User: How does this starting minibinder sit on the small subunit of bacterial acetolactate synthase?
Target: MSALSHPPRHTLSLIVENRPGVLARVSSCLARRGFNIHSLAVGPTIDPGLSRITVVVESEKIEQVKKQLHKLINVIRIFELEPSKAVERETMLIRVATTPSARTEAIEVANIFKANVVDVGYNSLTFEVTGRPAKLNDLIELLRPFGVVELVKSGRIAIGRAAKSKPARIRAVG
Binder: SFEAARKEALEVARIIAKHNKSDDRIISIGVLDENGRLKYLFAFRKDKDGKLVKEIANIDFSKLQ

Predicted complex (target, then binder):
């Protein structure tokens, strides 16, 4: 059983300079060396000069991946997030075929999964939902009887889980 | 901006597609806002030869309200 597994997936969080072309340089660095990029997401940090890139890469040689990324002048820090110690999410957009008369049933199913209606067509609905991969798969299966017209998922994003014990409340404001 | 982000996402998607050996793959690139929520989503379908064949999503979530 274990001999059939793919190369392990690793989630890396990169802090990079917020400059044109950095995402392309990171992607090229990994792709040219045969490291299979599974997903990418990029967003700002509190420092407007810095961005965070979340990369999911499949590799047997994650230390080599990190070493190559450190050679890029715009990469400031690299963190590896372990799956058991991370919160992971994907966002999915799913469009289903609905008639006006069937629309309510599709919405009720989507509401159970806390999905949002983000587009309404004459004979279709599009939902947005964020969650763990298993949650998204369950929703897809429940919506399949309506007819799935189109489905798109974002890259996975992840953050390390908080410490489980005690303490210091950091939920002071907002 | 959305258009600048779209151009960069397209460039990145082409890089990934050229070197990715898996068949019939959707490449998606998410751009997050300062709260960690999805601001833009770009998604592309590639063929098995590593060429992008369709842009299947180019969404600005700020305009979905």
């Amino acid at each position: 059983m274990s001999a059939l597994s793919h190369p392990p997936r690793h989630t890396l969080s990169l802090i990079v300079e917020n400059r044109p072309g950095v995402l392309a340089r990171v992607s090229s660095c990994l792709a040219r060396r045969g490291f299979n990029i599974h997903s990418l997401a990029v967003g700002p940090t509190i420092d407007p000069g810095l961005s965070r890139i979340t990369v999911v890469v499949e590799s047997e040689k994650i230390e080599q991946v990190k070493k190559q990324l450190h050679k890029l002048i715009n990469v400031i820090r690299i963190f590896e997030l372990e799956p058991s110690k991370a919160v992971e999410r994907e966002t999915m957009l799913i469009r289903v075929a609905t008639t006006p008369s069937a629309r309510t049933e599709a919405i009720e199913v989507a509401n159970i999964f806390k999905a949002n209606v983000v587009d309404v067509g004459y004979n279709s609905l599009t939902f947005e939902v964020t969650g763990r991969p298993a949650k998204l798969n369950d929703l897809i299966e429940l919506l399949r009887p309506f007819g799935v017209v189109e489905l798109v998922k974002s890259g996975r994003i992840a953050i390390g889980r908080a410490a489980k014990s005690k303490p210091a409340r950091i939920r002071a404001v907002g | 901006s959305f258009e600048a982000a779209r151009k960069e996402a397209l460039e990145v998607a082409r890089i990934i597609a050229k070197h990715n050996k898996s068949d019939d793959r959707i490449i998606s690139i998410g751009v997050l806002d300062e709260n960690g929520r999805l601001k833009y989503l770009f998604a592309f379908r590639k063929d098995k030869d590593g060429k992008l064949v369709k842009e299947i999503a180019n969404i600005d979530f700020s305009k979905l309200q």

Reply: Its helix lies against a target helix, its first strand pairs with target Leu40 and Val42, and its later strands and tail reach target Val152, Leu93 and Val118. Every structure and outcome here comes from computation, not from laboratory measurement.

User: What is the predicted impact of S28E + I59A on binding strength?

Reply: Predicted strength decreases, and the mutant has no reliable placement. Binder Ser28 originally hydrogen-bonds to the backbone of target Lys153 and Gly155, while binder Ile59 rests on target Leu93. Glutamate may suit that backbone poorly, or alanine may leave a gap.

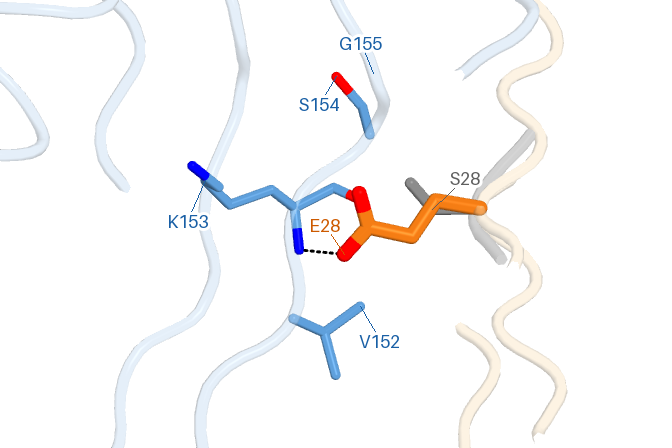
S28E near target Lys153, Ser154 and Gly155, with the old side chain gray, the new one orange and target residues blue. Dashes in these pictures mark polar contacts in a single prediction; the text goes by what most predictions agree on, which may be fewer bonds.

User: If the working design acquires E8D + I15V + L38R + F61Y, which way does binding move?

Reply: Downward, the predictions suggest, with no dependable pose. The mutations alter binder Ile15 on the target helix, Leu38 on target Thr91, and Phe61 on target Leu93 and Glu128; binder Glu8 is marginal. Disturbed hydrophobic packing is a plausible cause.

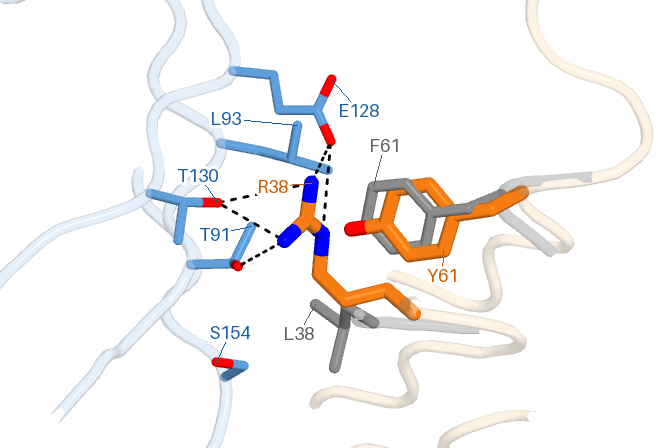
L38R and F61Y near target Thr91, Leu93 and Glu128.

User: Does I15T + R25S reduce affinity?

Reply: No, predicted affinity stays about level, so the working design stands. Binder Thr15 keeps target Ser28 but loses Ala24 and Ser27. Binder Arg25 only grazes the target, and serine makes no lasting contact. Binder Leu32 gains target Gly43, perhaps compensating.

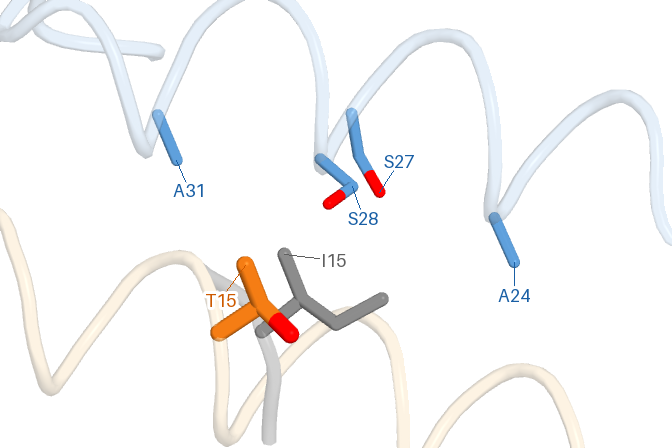
I15T near target Ala24, Ser27 and Ser28.

User: Would L41K + I59F be an upgrade?

Reply: No, a predicted downgrade, with uncertain docking. Binder Leu41 normally sits on target Ser154, and Ile59 on target Leu93. Lysine may bury a charge, or phenylalanine may crowd the sheet.

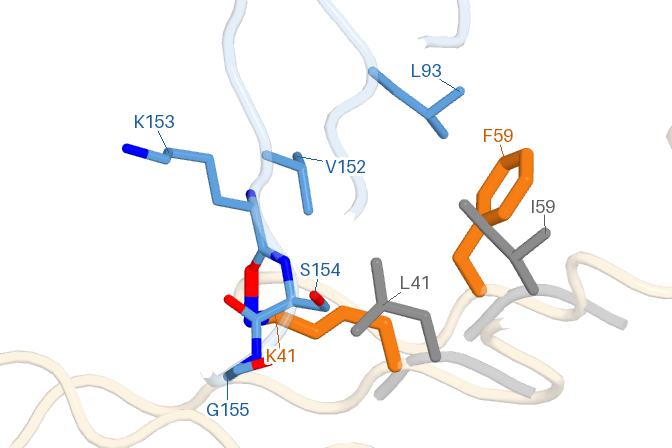
L41K and I59F near target Leu93, Val152 and Ser154.

User: G30K + E34K + I56L + F61Y: keep or toss?

Reply: Toss; modelled binding worsens and no clear pose emerges. Binder Glu34 and Ile56 are peripheral, and Phe61 packs on the target, but Gly30 makes the strand pairing with target Leu40 and Val42. A long lysine may not fit there.

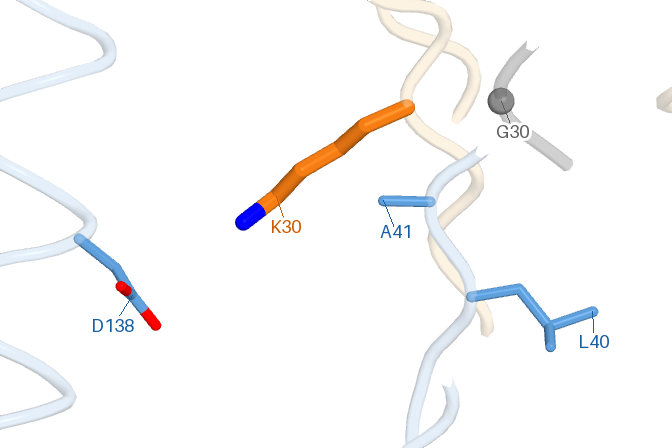
G30K near target Leu40, Ala41 and Asp138.

User: Real talk, is H19F + G30Y + E34I + L38N bad news?

Reply: Yes, predicted binding suffers, and the placement is unreliable. Binder His19 normally meets target Ala31 and Arg32, and Leu38 meets target Thr91. Bulk at binder position 30 is again a suspect, though nothing isolates it.

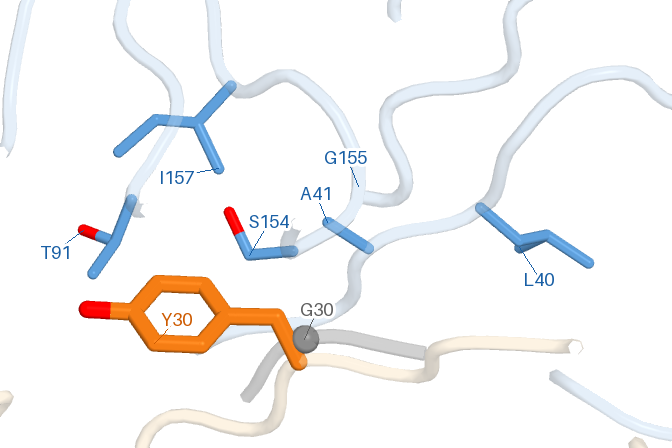
G30Y near target Leu40, Ala41 and Ser154.

User: What does H19N + G30L do to binding strength?

Reply: It decreases in the prediction, leaving no trustworthy pose. Asparagine may cover target Ala31 and Arg32 less well than histidine. Still, charged, aromatic and aliphatic replacements for binder Gly30 all appear in weaker mutants, which suggests limited room.

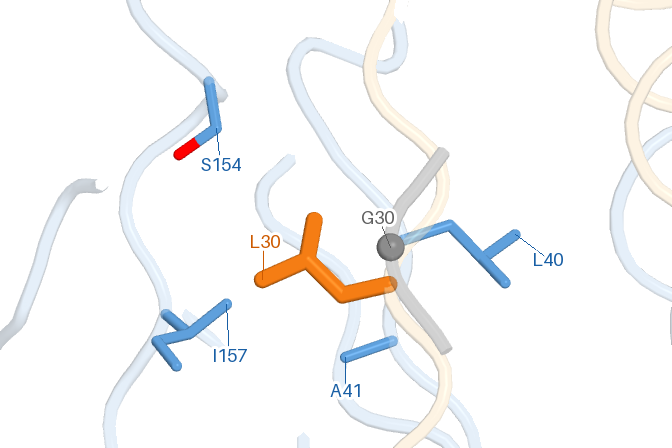
G30L near target Leu40, Ala41 and Ile157.

User: Where would binding head with V12L + I15T + R25V + L32R?

Reply: Most likely downward, as modelled, with the docking unresolved. An earlier mutant tolerates changes at binder positions 15 and 25. That points tentatively to binder Val12, which rests on target Leu23 and Ala24, or Leu32, whose nonpolar contact with target Val42 may not accept a charge.

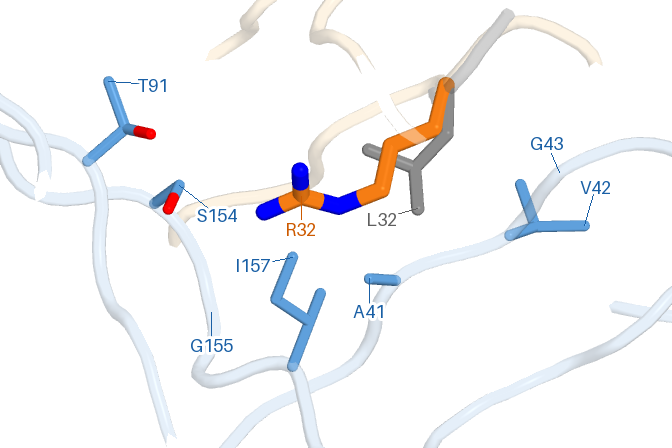
L32R laid onto the earlier design's pose, near target Val42, Gly43 and Ile157.

User: Does N20H + F61L lower affinity?

Reply: No, computed affinity hardly moves, and neither mutation carries forward. Binder His20 trades a hydrogen bond to target Asn36 for one to the Phe35 backbone, and packs on both. Binder Leu61 loses target Leu93 and only brushes Glu128. These changes may cancel.

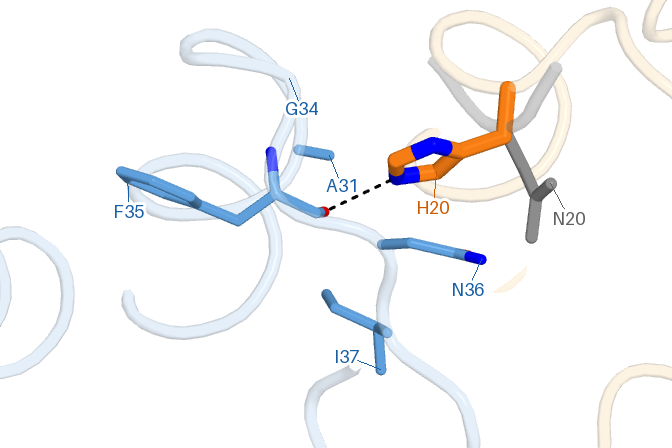
N20H near target Phe35 and Asn36.

User: Suppose I16T + I27L goes in. An upgrade?

Reply: Yes, a predicted upgrade, and this becomes the working design. Binder Thr16 touches target Ile37 more lightly than isoleucine does, while Leu27 begins to brush target residues 37 to 39. Binder Ser28 gains backbone pairing with target Leu40, and binder Ile29 packs on that leucine. A better-seated strand may outweigh the lost bond between binder Asn20 and target Asn36.

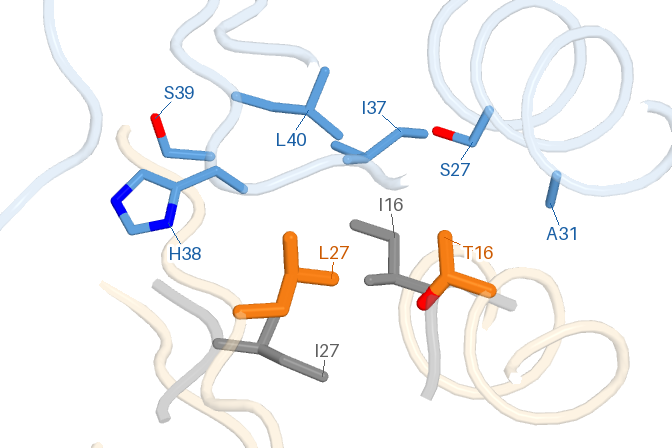
I16T and I27L near target Ser27, Ile37 and Ser39.

User: Keep or toss S28K + F61R?

Reply: Toss; predicted binding worsens sharply, with no credible pose. Binder Ser28 had been bonding to target Leu40 and Lys153, and Phe61 covering target Leu93 and Glu128. Both become long and positive, but the contacts don't explain the drop.

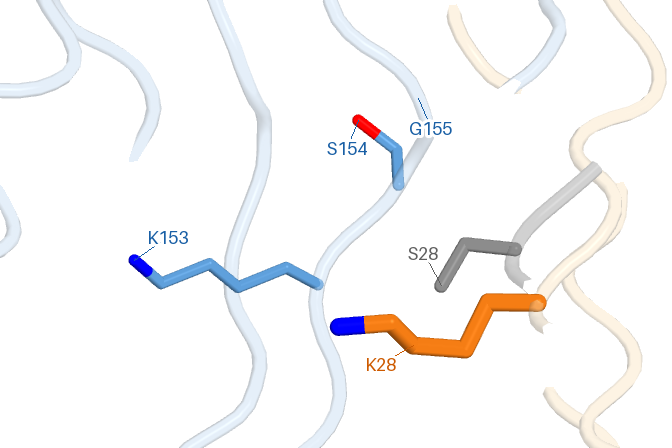
S28K laid onto the earlier design's pose, near target Lys153, Ser154 and Gly155.

User: Is H19N + A57T bad news for binding?

Reply: Yes, binding is expected to suffer. Binder Asn19 bonds to the backbone of target Ala31 but loses Arg32, and binder Thr57 gives up alanine's contact with target Val152. A salt bridge from binder Arg25 to target Glu58 also goes. The new bond apparently cannot cover those losses.

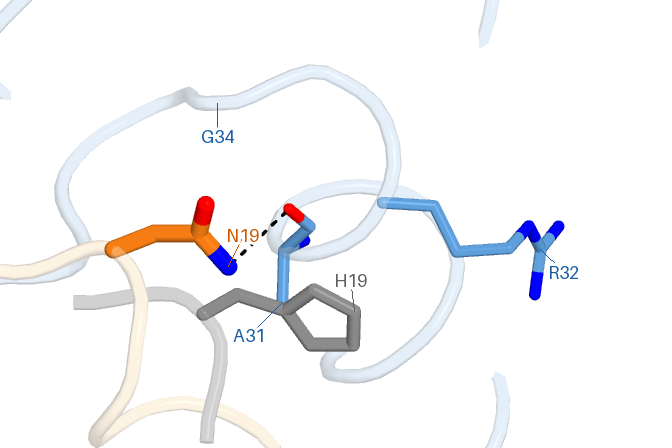
H19N near target Ala31, Arg32 and Gly34.

User: How does G30S + F61R affect binding strength?

Reply: Predicted strength increases, and both join the working design. Binder Ser30 keeps the strand pairing, packs on target Ala41 and bonds to the backbone of target Gly155. Serine seems small enough to fit while adding a hydroxyl. Binder Arg61 gives up target Leu93 but forms a salt bridge with Glu128, as does binder Arg37. Either mutation could drive the gain.

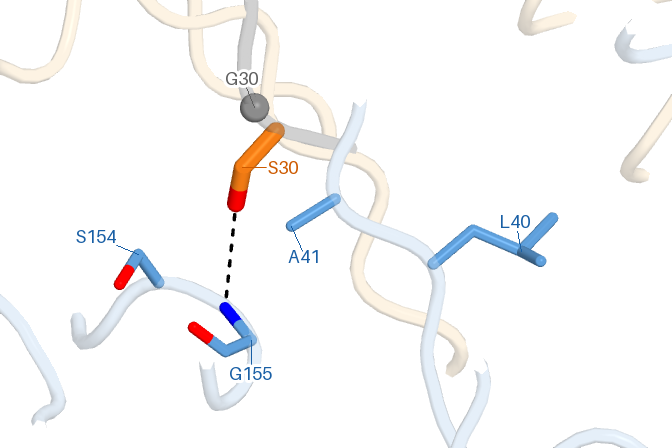
G30S near target Leu40, Ala41 and Gly155.

User: Which direction does binding take with K21L + I26M + L32K + E34K?

Reply: Steeply downward in the prediction, with no settled pose. Binder Lys21, Ile26 and Glu34 have little or no target contact, whereas Leu32 pairs with and packs on target Val42. As with arginine earlier, a charge there is the likeliest, though unproven, cause.

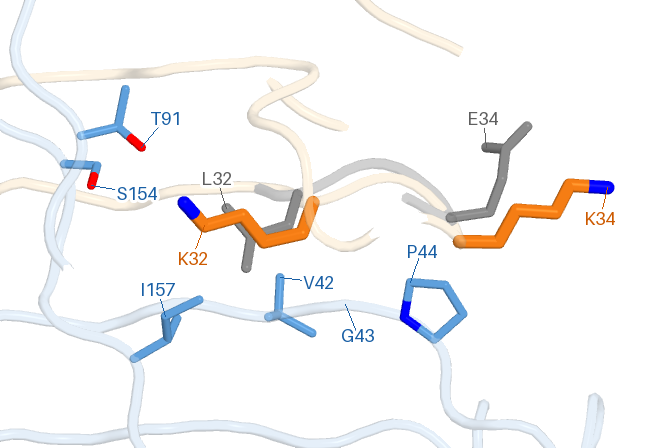
L32K and E34K near target Val42, Gly43 and Pro44.

User: Does R14E + H19F + R25Y + S28K reduce affinity?

Reply: No, it raises predicted affinity, and all four carry forward. Binder position 14 stays off the target, and Phe19 keeps target Ala31 and Arg32. Binder Tyr25 exchanges the salt bridge to target Glu58 for a bond to the Ile37 backbone. Binder Lys28 extends strand pairing to target His38, bonds to the Lys153 backbone and packs on Lys153 and Gly155. Since S28K and F61R now coexist, their earlier result seems to depend on the surrounding residues.

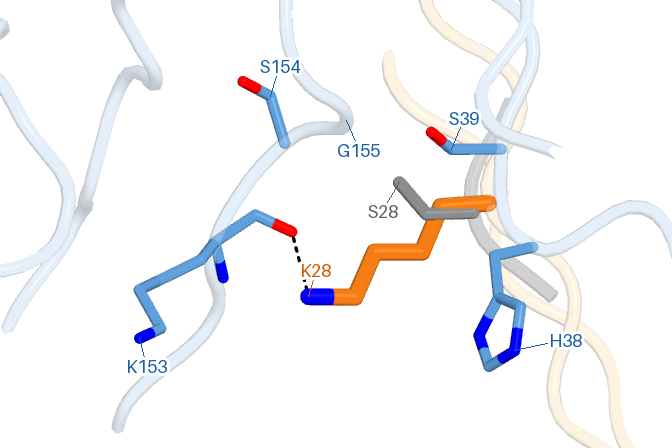
S28K near target His38, Lys153 and Gly155.

User: Would swapping in K46F + Q65N be an upgrade?

Reply: Yes, a modelled upgrade, so both are kept. Binder Asn65 retains glutamine's backbone bond to target Val118 and adds packing there, perhaps because it is shorter. Binder position 46 has no stable target contact either way, so any effect is presumably indirect. Binder Thr16 also gains a hydrogen bond to target Ser27.

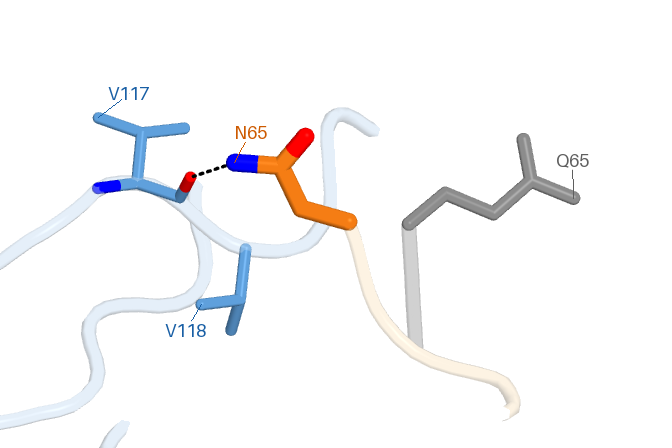
Q65N near target Val117 and Val118.

User: Which design is best overall, and what does this target want?

Reply: That last mutant is predicted to bind far better than the start, with a confidently modelled interface.
Its sequence: SFEAARKEALEVAEITAKFNKSDDYILKISVLDENGRLKYLFAFRFDKDGKLVKEIANIDRSKLN

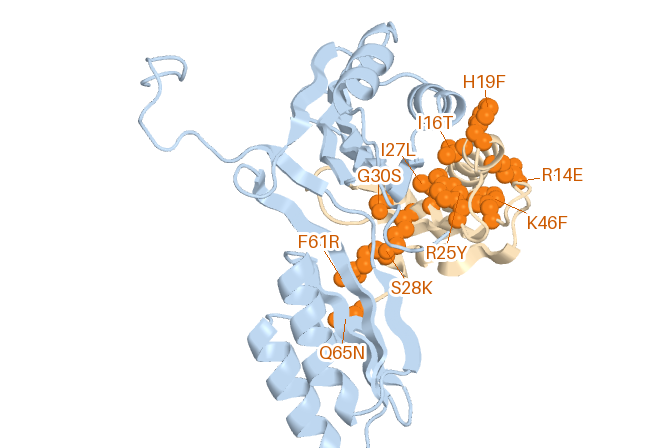
The final complex, with the target pale blue, the binder pale orange and side chains that differ from the start as orange spheres.

The predictions favor a binder strand paired with target Leu40 and Val42, with a small residue such as serine at binder position 30 and leucine at 32. Alongside, binder Tyr25 and Lys28 bond to target backbone, though lysine's value depends on context.

On the target helix, they favor nonpolar binder residues at 12, 15 and 19, with Thr16 bonding to target Ser27. Across the sheet, they favor aliphatic side chains at binder 38, 41, 59 and 64, Arg61 facing target Glu128, and Asn65 against target Val118.

They argue against bulk at binder position 30, positive charge at 32, and polar replacements at 38 or 41. Every mutant changes several residues together, so these preferences remain inferences.